Q: The target is a flavodoxin-like domain-containing protein from Methanobacteriales: MNKLSDMMKTCVIYYSRSGNTAMVARTLAEELNADLIEIRDLDDRKGFMSSFRSSIDALRESKTPIKPEKVDLSGYDLVYLGTPTWAGKPAPAIITLIDRVDFLGKDVILFTTMSRQGGEGAIERMAEKIGARGGRIINFFIQKTAGKELIQVREDTLRTINEKDLKIYEAR

The starting minibinder is: MNEKADFEEAKEKVERAIKELKEKKSSPEIKKYIVQFYKDYAELEKQFKEAKTMLKMIKVTQLARQLLNKVLAAIA

Where do they meet?

A: Mostly along the binder's third helix. Its Met54, Leu55 and Ile58 cover a target patch that includes Ile123, Ala127, Ile137 and Phe140, while its Gln62, Arg65, Gln66 and Asn69 continue the interface. From the first helix, Asp6 and Glu9 form salt bridges with target Arg136. All structures and binding effects here are computed, not measured.

Q: What happens to binding with the binder replacements methionine 54 to lysine, isoleucine 58 to leucine and glutamine 66 to aspartate?

A: It likely goes down. In the reference, meaning the best design so far, Met54 touches target Ala127 and Glu128, Ile58 touches target Ile137 and Phe140, and Gln66 hydrogen-bonds to the target backbone. This candidate has no reliable bound model, and no single replacement can be blamed.

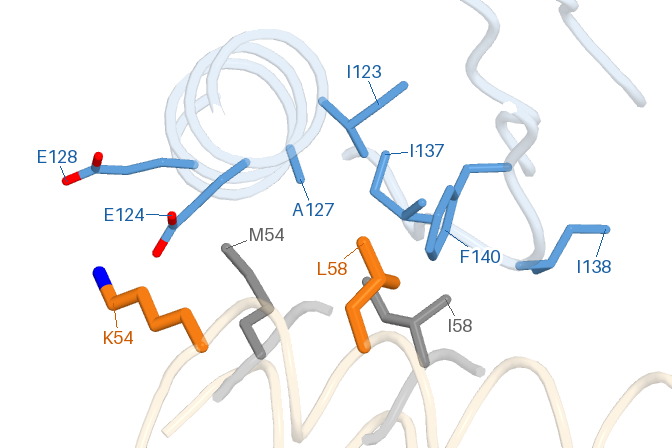
Isoleucine 58 to leucine and methionine 54 to lysine, with old side chains gray, new ones orange, and target residues, including Ala127 and Phe140, blue. Dashes in these pictures mark polar contacts in a single prediction; a bond that most other predictions lack is treated as absent in the text.

Q: Does combining leucine 55 to histidine, isoleucine 58 to leucine and asparagine 69 to leucine raise binding?

A: It doesn't; predicted binding falls sharply. Leu55 lies against target Glu120, Ile123, Glu124 and Phe140, and Asn69 against target Ile168. Polar histidine may suit the first patch poorly, but the new contacts are uncertain and three things change together.

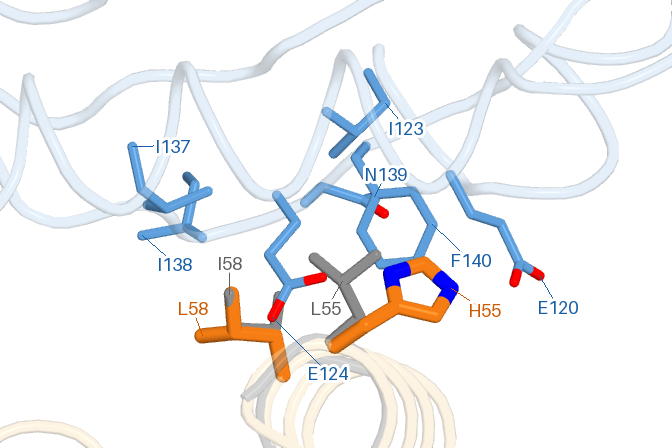
Leucine 55 to histidine and isoleucine 58 to leucine, laid onto the reference pose near target Ile123, Ile137 and Phe140.

Q: What is the impact of leucine 55 to phenylalanine alone?

A: Predicted binding strength decreases. The candidate cannot be placed with confidence, but since both side chains are hydrophobic, leucine's shape probably matters beside target Ile123 and Phe140.

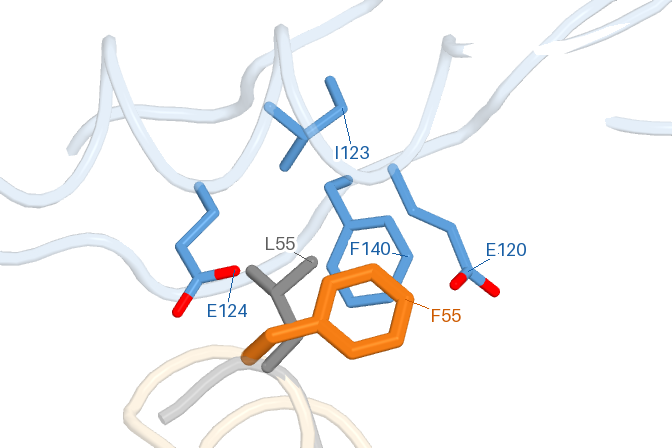
Leucine 55 to phenylalanine beside target Glu120, Ile123, Glu124 and Phe140.

Q: After arginine 65 to tryptophan, does the binder attach better?

A: No, it is expected to attach less well. Despite lying near the like charge of target Arg136, Arg65 rests on target Ile138 and hydrogen-bonds to its backbone. Tryptophan may forfeit that bond, though its position is unclear.

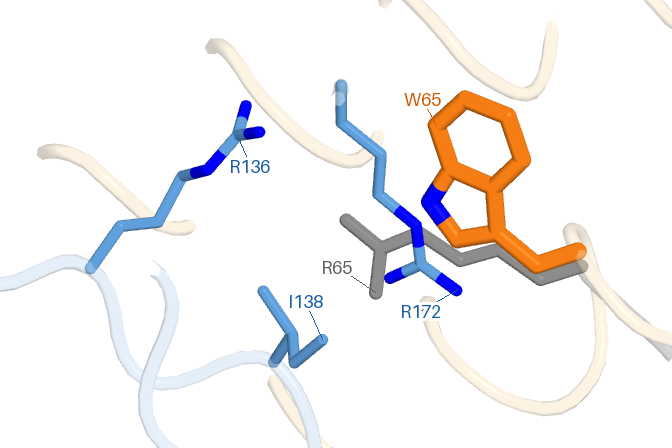
Arginine 65 to tryptophan near target Arg136, Ile138 and Arg172.

Q: Is it true that glutamine 62 to leucine leaves binding unaffected?

A: No, modelled binding drops steeply. Gln62 sits against Asn139 on a target strand. No dependable pose emerges, but branched leucine may be too bulky there.

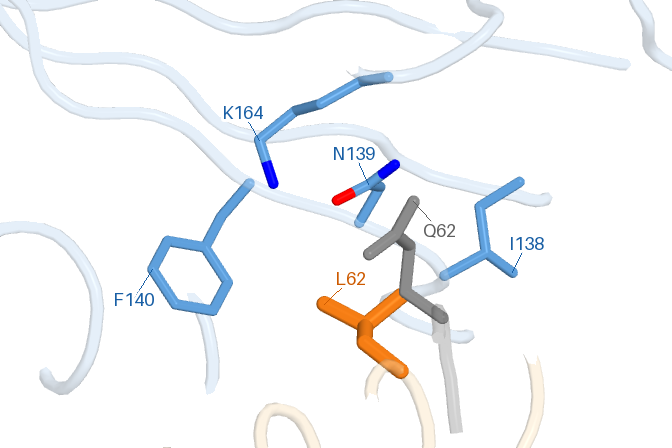
Glutamine 62 to leucine near target Asn139 and Lys164.

Q: What happens with glutamine 66 to glutamate?

A: Binding likely goes far down, and the bound arrangement is uncertain. Gln66 hydrogen-bonds to the backbone of target Glu163. Glutamate has a similar shape but cannot donate a hydrogen bond, and target Glu163 and Asp165 may repel it.

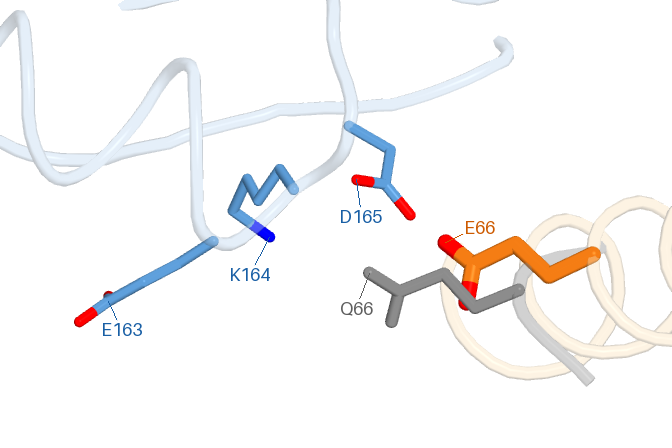
Glutamine 66 to glutamate near target Glu163, Lys164 and Asp165.

Q: Does leucine 55 to tyrosine raise binding?

A: It doesn't; it lowers predicted binding. Tyrosine's contacts are unresolved, but a second aromatic loss suggests that rings fit this patch less well than leucine.

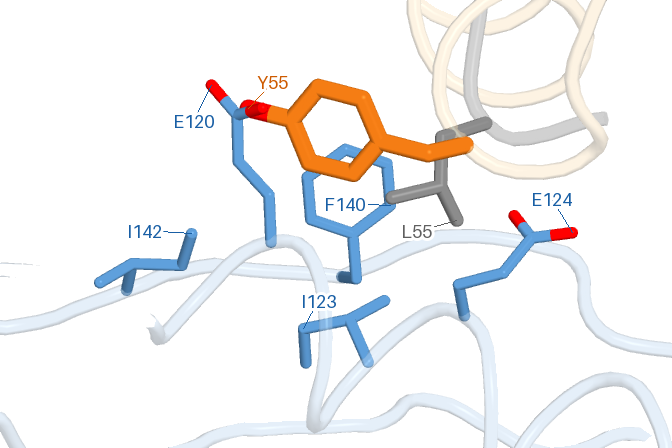
Leucine 55 to tyrosine near target Ile123, Phe140 and Ile142.

Q: How does isoleucine 58 to phenylalanine affect binding strength?

A: Computed strength decreases greatly. Ile58 nestles against target Ile137 and Phe140. A rigid ring may crowd them, although there is no trustworthy pose to confirm it.

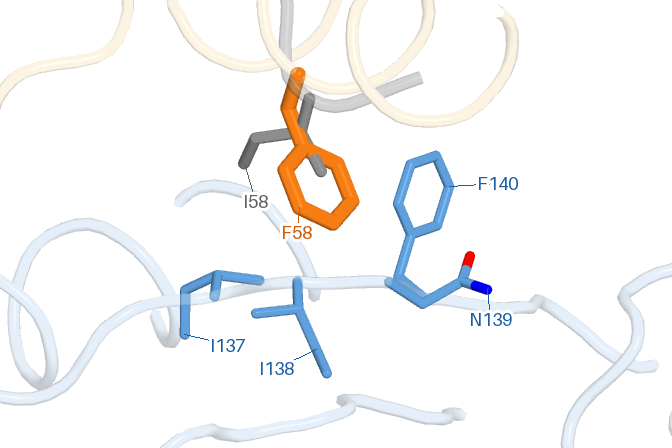
Isoleucine 58 to phenylalanine beside target Ile137 and Phe140.

Q: Does the binder attach better with methionine 54 to tyrosine, leucine 55 to phenylalanine and isoleucine 58 to methionine?

A: No, far less well in the prediction. Three residues covering the hydrophobic patch change shape, leaving no clear pose. Phe55 is unfavorable alone; the shares of the other two cannot be separated.

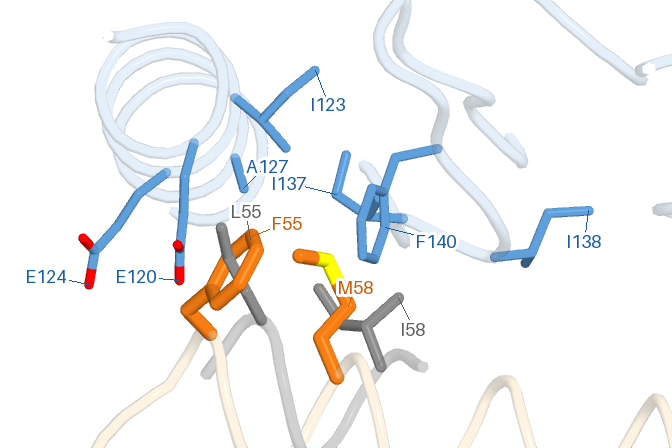
Leucine 55 to phenylalanine and isoleucine 58 to methionine near target Ile123, Ile137 and Phe140.

Q: Would glutamine 62 to alanine leave binding unaffected?

A: No, predicted binding rises greatly, and this candidate becomes the reference. Ala62 still touches target Asn139. Binder Met54 gains contact with target Glu124, while binder Asp6 loses its salt bridge. Given the leucine result, a small side chain probably lets the helix settle better against the strand.

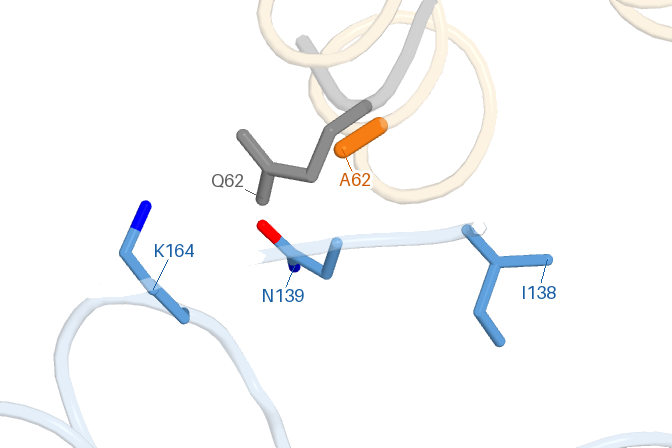
Glutamine 62 to alanine near target Ile138, Asn139 and Lys164.

Q: What happens with alanine 62 to serine, glutamine 66 to isoleucine and lysine 70 to arginine?

A: Binding likely goes down. Ser62 keeps the contact with target Asn139, and neither residue at 70 engages the target steadily. Ile66 touches target Lys164 and Asp165, as Gln66 does in the reference, but loses the backbone hydrogen bond. That is a plausible cause, though not an isolated one.

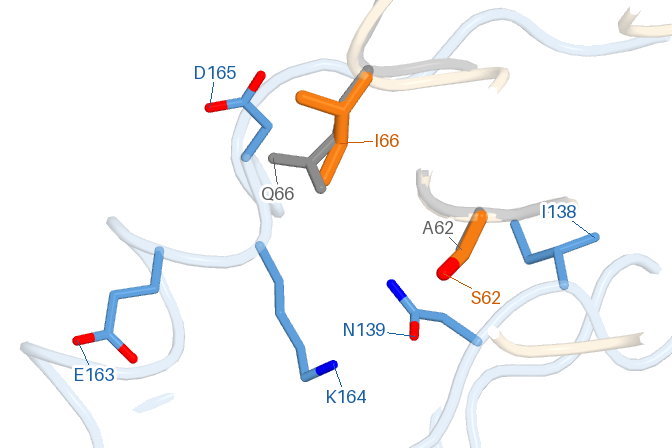
Glutamine 66 to isoleucine and alanine 62 to serine near target Asn139, Glu163 and Asp165.

Q: Does methionine 1 to glutamine raise binding?

A: It doesn't; predicted binding is about flat, so the reference stays. Neither residue makes lasting target contact. Binder Asp6 regains its salt bridge to target Arg136 without evident benefit.

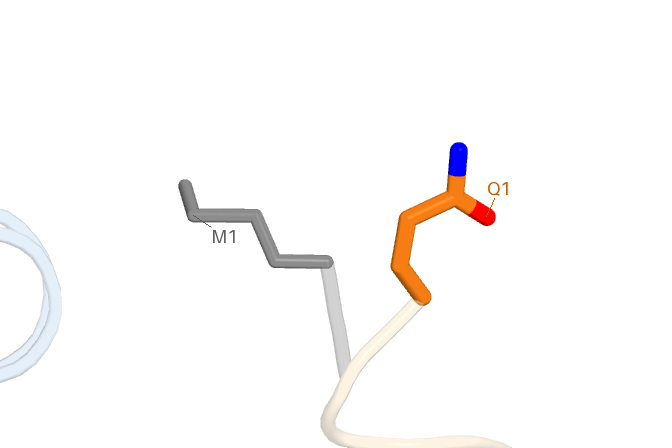
Methionine 1 to glutamine, with no target residue close enough to draw.

Q: What is the impact of arginine 65 to lysine?

A: Modelled binding strength decreases. Lysine keeps the positive charge near target Arg136 but loses both the packing and the backbone hydrogen bond at target Ile138. That apparently outweighs a restored Asp6 salt bridge and a new contact between binder Ile58 and target Asn139.

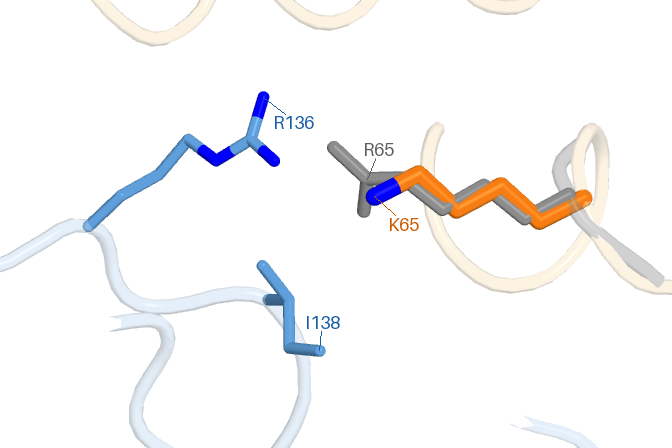
Arginine 65 to lysine near target Arg136 and Ile138.

Q: After lysine 4 to proline, does the binder attach better?

A: No, about as before in the prediction, and the replacement is not kept. Neither residue holds on to the target, and proline may be tolerated so near the start of a helix.

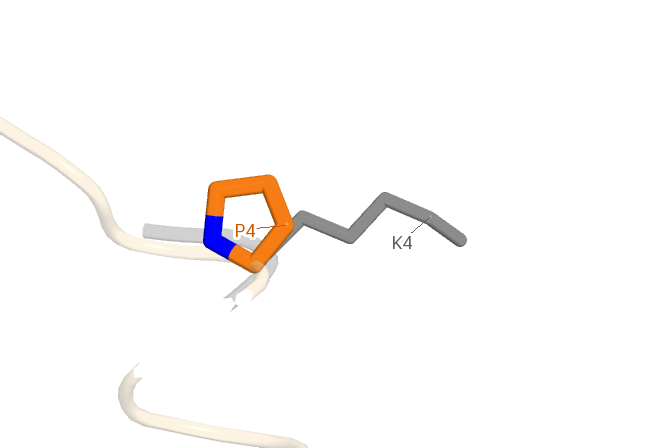
Lysine 4 to proline, with no target residue nearby.

Q: Is binding unaffected by tyrosine 33 to lysine?

A: No, it is predicted to rise greatly, so Lys33 joins Ala62 in the reference. This position in the binder's second helix has no stable target contact before or after, so the contacts do not explain the gain.

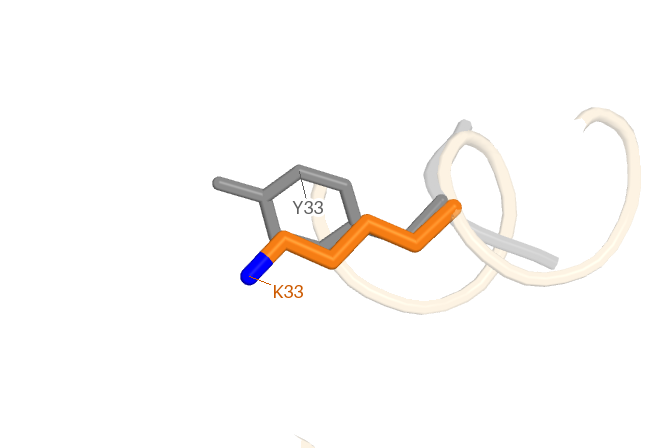
Tyrosine 33 to lysine, with no target residue in range.

Q: What happens with glutamate 9 to lysine, arginine 65 to serine and glutamine 66 to valine?

A: Binding likely goes far down. The candidate loses Glu9's salt bridge to target Arg136 and the backbone hydrogen bonds to target Ile138 and Glu163. Binder Asp6 and Met54 also lose some packing. New contacts from binder Ile58 to target Ile138 and binder Asn69 to target Asp165 apparently cannot compensate.

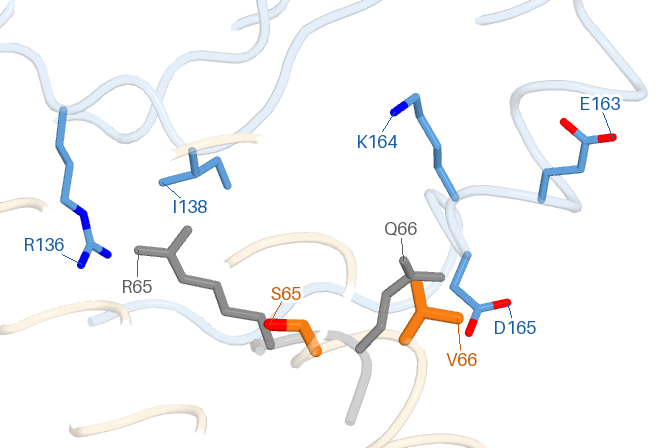
Glutamine 66 to valine and arginine 65 to serine near target Arg136, Ile138 and Glu163.

Q: Do methionine 1 to glutamine, tyrosine 41 to leucine and leucine 72 to arginine raise binding?

A: They do in the prediction, and all three are kept. Unlike Leu72, Arg72 reaches the target, forming a salt bridge with its Glu170, and binder Lys13 gains one there too. Positions 1 and 41 make no consistent contact either way. The charge pairing is a plausible cause, since Gln1 alone changed little earlier, but Leu41 may contribute.

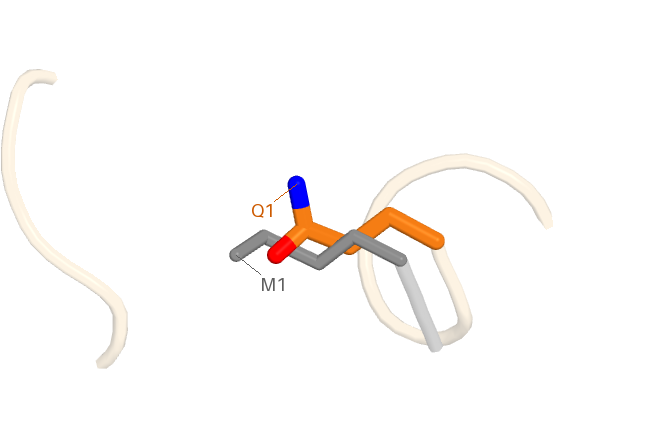
Methionine 1 to glutamine, with no target residue near enough to show.

Q: Which design is best overall?

A: That candidate, carrying Gln1, Lys33, Leu41, Ala62 and Arg72. It is predicted to bind far better than the start, with a confidently modelled interface: QNEKADFEEAKEKVERAIKELKEKKSSPEIKKKIVQFYKDLAELEKQFKEAKTMLKMIKVTALARQLLNKVRAAIA

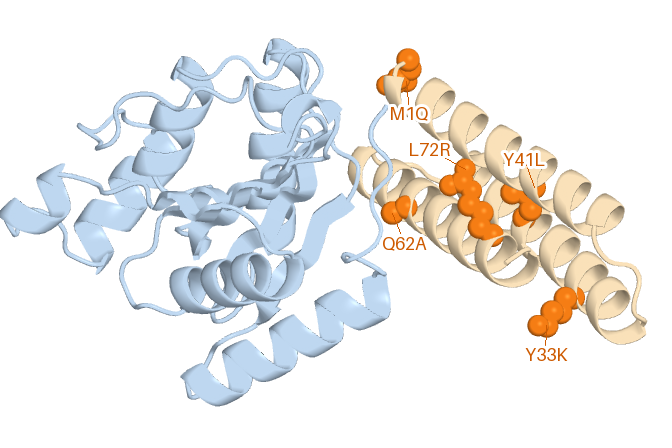
The final complex, with the target pale blue, the binder pale orange, and side chains that differ from the start as orange spheres.

Q: What does this target want from a binder?

A: The predictions favor a helix with aliphatic Leu55 and Ile58 against the patch around target Phe140, and a small alanine at 62 facing target Asn139. They favor Arg65 and Gln66 for hydrogen bonds to the target backbone. The best design also pairs charges, with Asp6 and Glu9 at target Arg136 and Lys13 and Arg72 at target Glu170. Binder Lys33 is favored for reasons the contacts leave open.

The predictions disfavor aromatic rings at binder positions 55 and 58, leucine at 62, negative charge at 66, and trading away Arg65, even for lysine.